# Reading a minibinder's interface with a GAF domain

The target is a GAF domain-containing protein from Actinoplanes. Its site includes helical residues such as Trp73 and Arg112, strand residues such as Pro81, and loops around Asp27 and Asp58.

Target sequence: MMLLEERPRVAFAPHDRLLDVARLGLDHEEPRPYLQDIVDQLAGRLGAPFALIDVLLDGAQVFLAGHGPLPPWIAEAGGTPIEWAFCRPFLTVRQPRIVRDLSEDPMWRDTRLVKVEGARAYIGVPLISHRGHVIGGLCAVDVVPRDFPAEAIAMMESLATEVIDRIESRVAAGG

The starting minibinder, 70 residues long, meets this site mainly through its first two helices: LTEDIREFAVSLLEITTERFESTPDEDLRPEARIMFRQITVAKRALRHAPLDEIRRAVDRLEAKIRERLS

Co-folded model of the target and the binder:
């Protein structure tokens, strides 16, 4: 039982990014039905069993909305270790990512999401706040290797803009 | 499953503790919102495993943060 002393820390964000996450109210556990149609639409348009909107904290990703069933303990927790977040690379390179098979990547192949839950194909775009911070990602995941089409990126970036606009407008309306 | 939850909860506890200890007073109130969210994630994950000592450590961290904010 030596895991904590040897685990890499995944904390790329300065305080300003996490303060922005908090400004957006994304630290609150609340249903976000206003985002559900976006993940449902994405899953349907790509024919993928899963689509997710996540937020990257210090040590966890937390899900704002999702299409597809999550394992019960993940659904209860509302998140996973940040080390399992396929969108985590957006914290350093804010470019869309398409991965045919996560099980062939040493970064992901030993995570529970790949080994046990069977995640294989991934397509994702970063969620960038109006202040310019990456807060998380919008993605689709499939349980078989597949070549998600690169032309889907433009549609996903439009959906990601809509996600951010809806989140930001609710902060402005409440503030 | 229990070992995945242990690793997750202990990682969140340590990361949140380090953030708490490194946050100056002037920034603590806004930063604490993220700390509490991570604590909540840990607590909810711990409902799926018999990890009482870790659960108590998470509760102690939460109390320390609330005390400093008061």
């Amino acid at each position: 039982m030596m895991l904590l002393e040897e685990r890499p820390r995944v904390a790329f964000a300065p305080h300003d990014r996490l303060l922005d996450v908090a400004r957006l109210g994304l630290d609150h556990e609340e249903p976000r039905p206003y985002l559900q149609d976006i993940v449902d639409q994405l899953a349907g348009r790509l024919g993928a069993p899963f689509a997710l909107i996540d937020v990257l904290l210090d040590g966890a990703q937390v899900f704002l909305a999702g299409h597809g069933p999550l394992p019960p303990w993940i659904a209860e927790a509302g998140g996973t270790p940040i080390e399992w977040a396929f969108c985590r690379p957006f914290l350093t390179v804010r470019q869309p990512r398409i991965v045919r098979d996560l099980s062939e990547d040493p970064m992901w192949r030993d995570t529970r999401l790949v080994k046990v839950e069977g995640a294989r194909a991934y397509i994702g775009v970063p969620l960038i706040s109006h202040r310019g911070h990456v807060i998380g990602g919008l993605c689709a995941v499939d349980v078989v290797p597949r070549d998600f089409p690169a032309e889907a990126i433009a549609m996903m970036e439009s959906l990601a803009t809509e996600v951010i606009d809806r989140i930001e407008s609710r902060v402005a309306a409440g503030g | 499953l229990t070992e995945d939850i242990r690793e997750f909860a202990v990682s969140l506890l340590e990361i949140t503790t380090e953030r708490f200890e490194s946050t100056p007073d002037e920034d603590l109130r806004p930063e604490a919102r993220i700390m509490f969210r991570q604590i909540t994630v840990a607590k909810r994950a711990l409902r799926h495993a018999p990890l009482d000592e870790i659960r108590r450590a998470v509760d102690r961290l939460e109390a320390k943060i609330r005390e400093r904010l008061s």

Every structure and binding outcome here is a computed prediction, not a measurement. All substitutions are in the binder, and each candidate is built on and compared with the best design so far.

## Around the target's Asp27 and Trp73

Q: What happens with Ile5 to Val and Arg33 to Phe?

A: The candidate is predicted to bind worse and is set aside. Val5 still touches the target's Trp73. Phe33 rests against the target's Asp27 but loses arginine's salt bridge to it and hydrogen bond to the Ala22 backbone, the likelier cost.

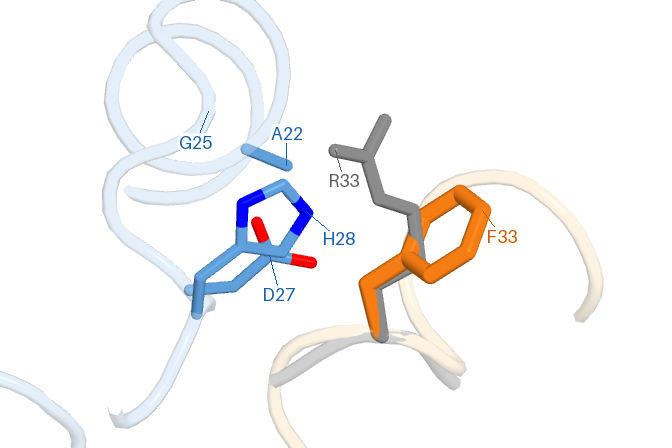
Arg33 to Phe, with the old side chain gray, the new one orange, and target residues, including Ala22 and Asp27, blue. Here and below, any dashes link polar atoms that lie close in one sampled model; the text goes by what most predictions agree on, which may be fewer bonds.

Q: How does Phe8 to Glu fare alongside Arg37 to Tyr?

A: Predicted binding is about the same, so the start stays. The pose shifts, and Glu8 keeps the target's Trp73 and Pro81, trading Ala60, Gly79 and Thr80 for Trp84. Tyr37 covers arginine's target partners and adds His28. Gains and losses may cancel.

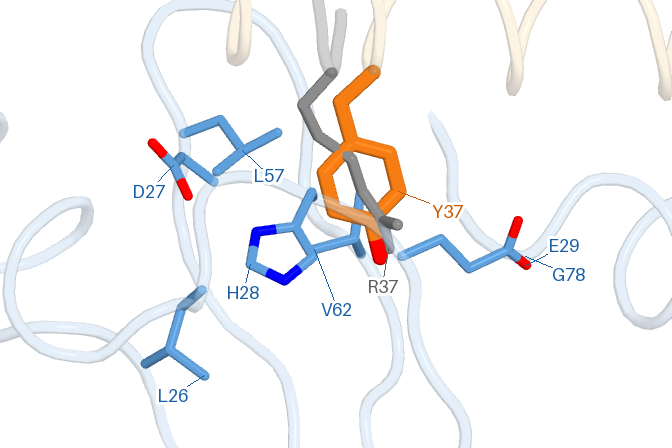
Arg37 to Tyr near the target's Asp27, His28, Glu29 and Leu57.

Q: What about Phe8 to Tyr with Glu14 to Leu?

A: The modelled interaction gets weaker, and neither is kept. Tyr8 hydrogen-bonds to the target's Gly79 backbone and reaches Trp84 but leaves Ala60, while binder Leu12 and Ile15 lose contacts with the Asp58 loop. Position 14 has no steady target contact either way. Accommodating the hydroxyl may displace the first helix.

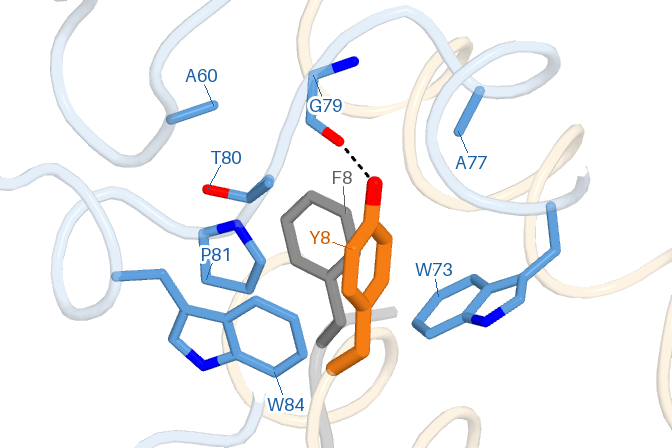
Phe8 to Tyr among the target's Trp73, Gly79, Pro81 and Trp84.

## Near the target's Arg112 and Asp58

Q: Do Asp4 to Glu and Arg19 to Leu make a difference?

A: Predicted binding hardly moves, and both are dropped. Glu4 loses aspartate's salt bridge to the target's Arg112 and nears the like-charged Glu117, though binder Glu7 now pairs with Arg112. Leu19 touches the target's Asp58 but gives up the salt bridge to it and the hydrogen bond to His15.

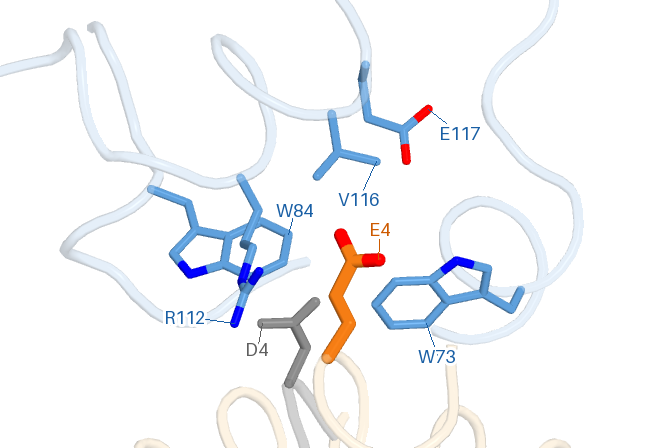
Asp4 to Glu beside the target's Trp73, Arg112 and Glu117.

Q: What if Arg19 to Leu comes with Ala45 to Ile?

A: The model rates binding about as likely, so the start remains. Leu19 now meets the target's Leu18. Ile45 trades the target's Trp73 for Ala77, and binder Ile5, Phe8 and His48 also lose Trp73. Both Leu19 candidates suggest that Arg19's polar bonds are dispensable.

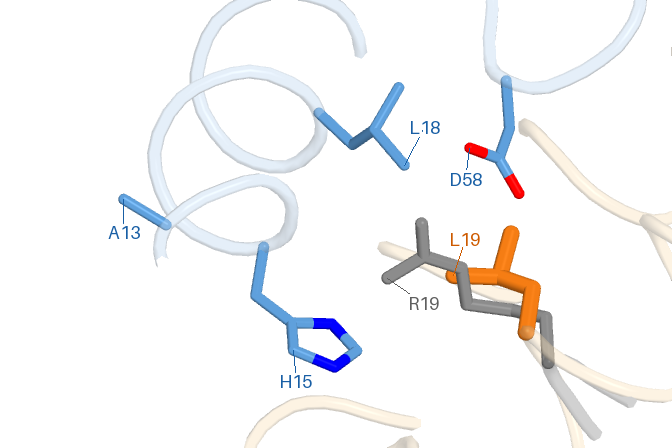
Arg19 to Leu near the target's His15, Leu18 and Asp58.

## Across both binder helices

Q: How do Phe8 to Arg and Arg37 to Glu work together?

A: This pair is predicted to bind far worse and is discarded. The model cannot place it reliably, so its contacts are unknown. Plausibly, arginine suits Phe8's largely nonpolar patch poorly, while glutamate is repelled by the target's Asp27 and Glu29.

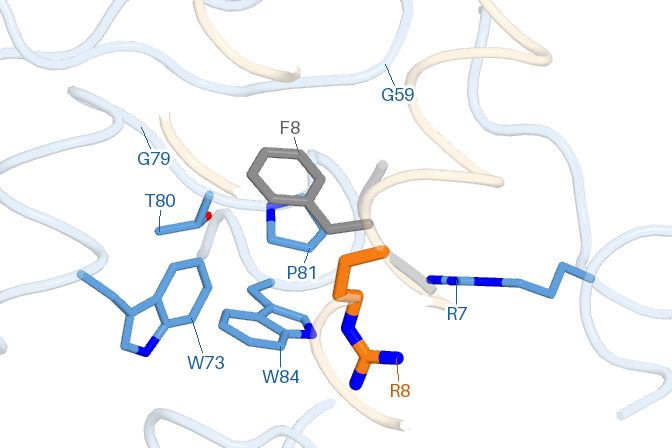
Phe8 to Arg, overlaid on the earlier design's pose, near the target's Trp73, Pro81 and Trp84.

Q: What follows from Glu7 to Met and Arg19 to Gln?

A: The modelled interaction gets stronger, making this the best design so far. Met7 grazes the target's Arg112, where Glu7 had no steady contact, and Gln19 touches Asp58 without a salt bridge. Binder Phe8 exchanges the target's Ala60 and Gly79 for Ala77 and Trp84, but that also happens in the Glu4 candidate without benefit. The contacts leave the gain unexplained.

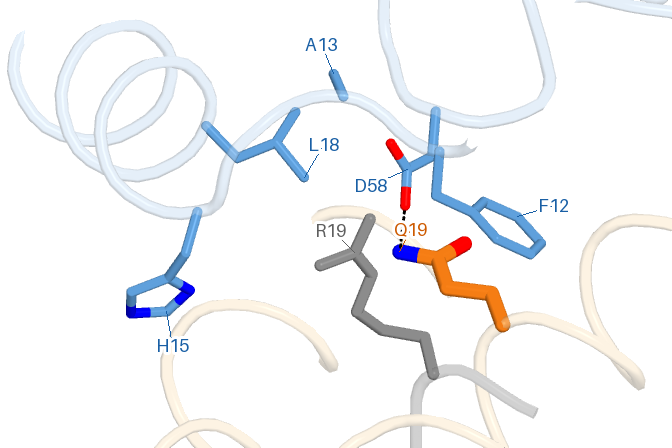
Arg19 to Gln near the target's His15, Leu18 and Asp58.

Q: Does Glu14 to His matter on its own?

A: Predicted binding is essentially unchanged, and Glu14 stays. Glutamate only brushes the target's Leu4 and histidine finds no steady partner, as suits a peripheral position.

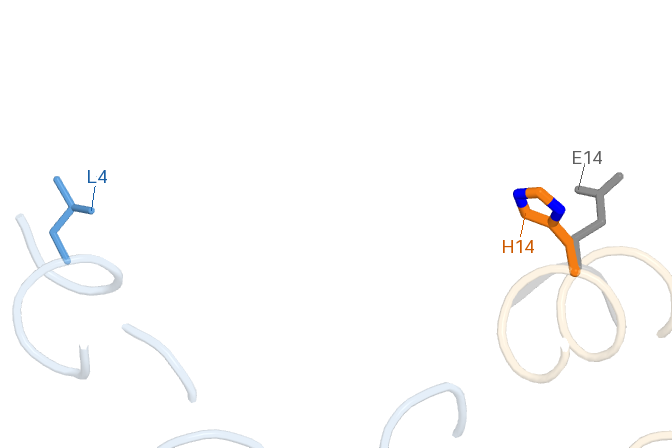
Glu14 to His near the target's Leu4.

Q: What comes of Phe8 to Asn with Gln38 to Tyr?

A: By the model, the candidate is far less likely to bind, and it is dropped. No dependable pose emerges. Asparagine lacks Phe8's broad nonpolar face, and tyrosine replaces an amide that hydrogen-bonds to the backbone of the target's Asp58 and Gly59. Either could be responsible.

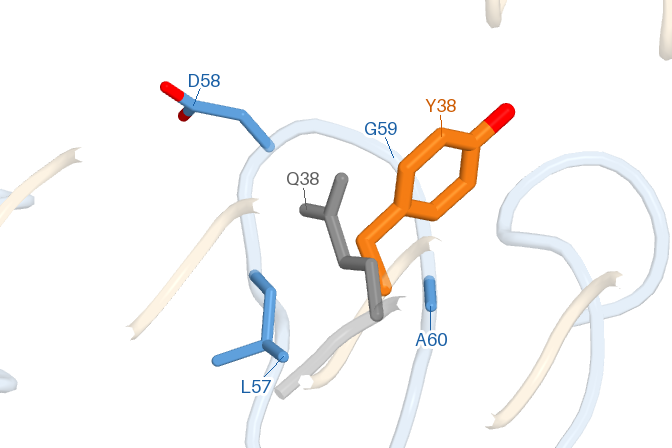
Gln38 to Tyr beside the target's Leu57, Asp58, Gly59 and Ala60.

## The target's loops and Pro81

Q: How do Glu18 to Asp and Arg37 to Asn fare?

A: Predicted binding weakens, so neither is retained. Position 18 has no steady target contact before or after. Asn37 hydrogen-bonds to the backbone of the target's Asp27 and His28 but no longer reaches Val62. Since tyrosine does reach it, length may matter here.

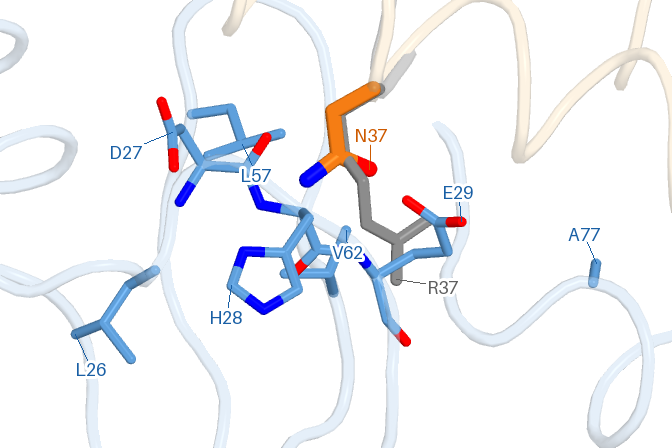
Arg37 to Asn near the target's Asp27, His28 and Val62.

Q: What does Leu12 to Ile do alone?

A: It is predicted to bind better and is carried forward. Ile12 keeps the target's Pro81 and releases Ala60. Binder Ile15 and Gln38 gain packing against the target's Asp58, and binder Arg37 hydrogen-bonds to its Asp27 backbone, though some other contacts fade. Branching nearer the backbone may seat the helices more favorably.

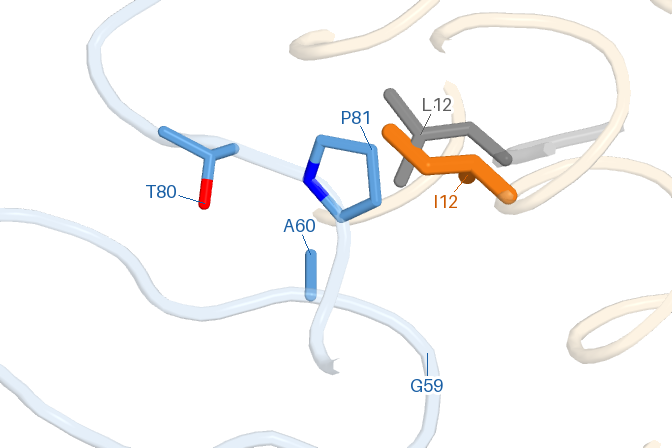
Leu12 to Ile beside the target's Ala60 and Pro81.

Q: What is the effect of Arg37 to Asp with Ala45 to Leu?

A: The modelled interaction gets much weaker, and the pair is set aside. Asp37 puts negative charge beside the target's Asp27 and loses Glu29, Leu57 and Val62. Binder Arg33 also loses hydrogen bonds. Leu45 keeps the target's Trp73 and adds Ala77, so repulsion and lost reach at position 37 seem the likelier causes.

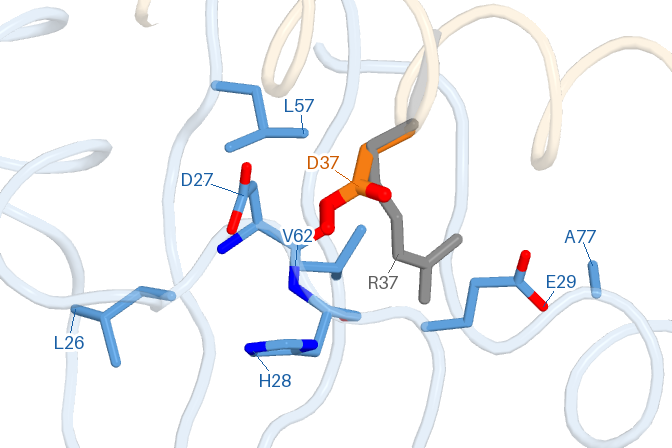
Arg37 to Asp near the target's Asp27, Glu29, Leu57 and Val62.

Q: And Ile12 to Leu with Glu31 to Leu?

A: Binding is less likely, by the model, so Ile12 and Glu31 stay. Leu31 adds the target's His15 and Leu19 to its Leu18 contact. Leu12 regains the target's Ala60, while binder Gln38 stops packing against Asp58. This fits the earlier preference for isoleucine, though Leu31's share is unknown.

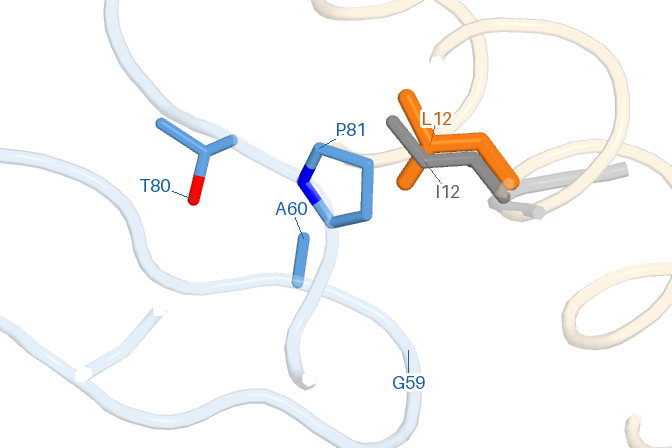
Ile12 to Leu beside the target's Ala60 and Pro81.

## The target's Asp58 loop and flanking helices

Q: What happens with Asp4 to Ile and Gln38 to Met?

A: The candidate is predicted to bind far worse and is dropped. Ile4 adds the target's Trp73 and Trp84 but forfeits the Arg112 salt bridge. Met38 keeps glutamine's packing partners without its hydrogen bonds to the target's backbone. Nonpolar contact apparently cannot replace both polar anchors.

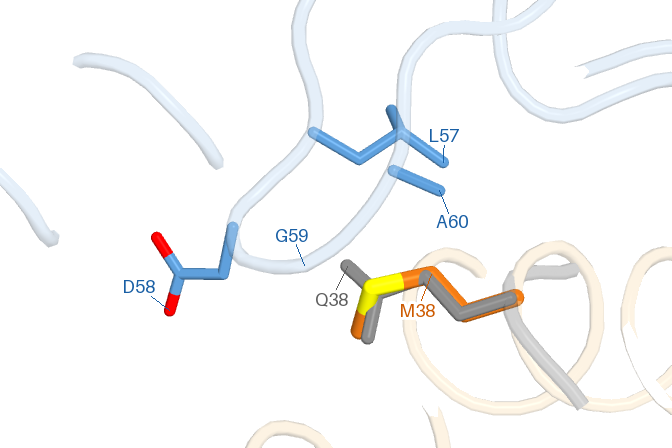
Gln38 to Met against the target's Leu57, Asp58, Gly59 and Ala60.

Q: How about Ile15 to Ser with Arg47 to Leu?

A: The model finds binding more likely, and both are kept. Ser15 only skims the target's Asp58 and Gly59, where isoleucine packed. Leu47 touches the target's Glu76, whose salt bridge passes from binder Arg47 to Arg44. A small polar residue may suit the acidic loop, but neither substitution is tested alone.

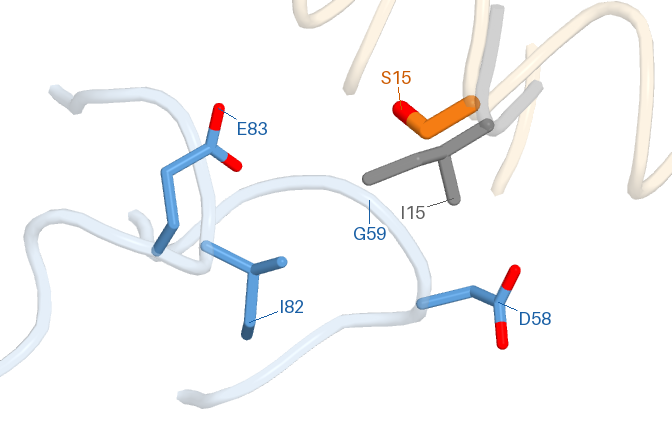
Ile15 to Ser near the target's Asp58, Gly59 and Glu83.

## What this target wants

The best design overall carries Met7, Ile12, Ser15, Gln19 and Leu47. It is predicted to bind far better than the start, with a confidently modelled interface.

Final sequence: LTEDIRMFAVSILESTTEQFESTPDEDLRPEARIMFRQITVAKRALLHAPLDEIRRAVDRLEAKIRERLS

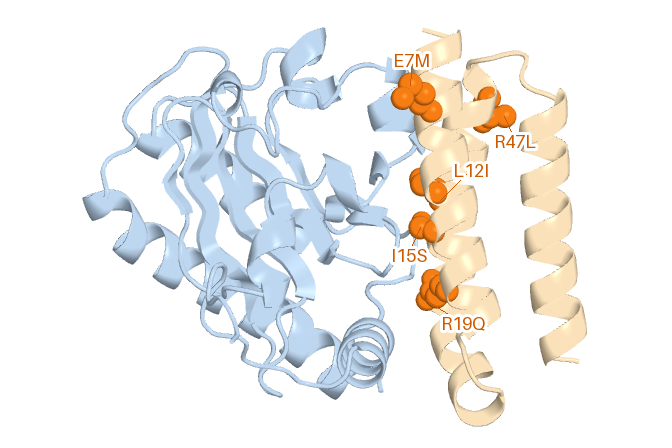
The final complex, with the target pale blue, the binder pale orange, and side chains that differ from the start as orange spheres.

On the binder's first helix, the predictions favor Phe8 against the target's Trp73, Pro81 and Trp84, Ile12 against Pro81, and Asp4 paired with Arg112. On the second, they favor Arg33 and a long side chain such as Arg37 by the target's acidic Asp27 and Glu29, with Gln38's amide bonding to the Asp58 and Gly59 backbone. Positions 19 and 47 can do without salt bridges, and position 15 can be small.

The predictions disfavor short or acidic residues at 37, loss of the amide at 38, and Tyr, Arg or Asn at 8, although Glu8 is tolerated alongside Tyr37. Only the preference for Ile12 rests on a lone substitution; the others are inferred from pairs.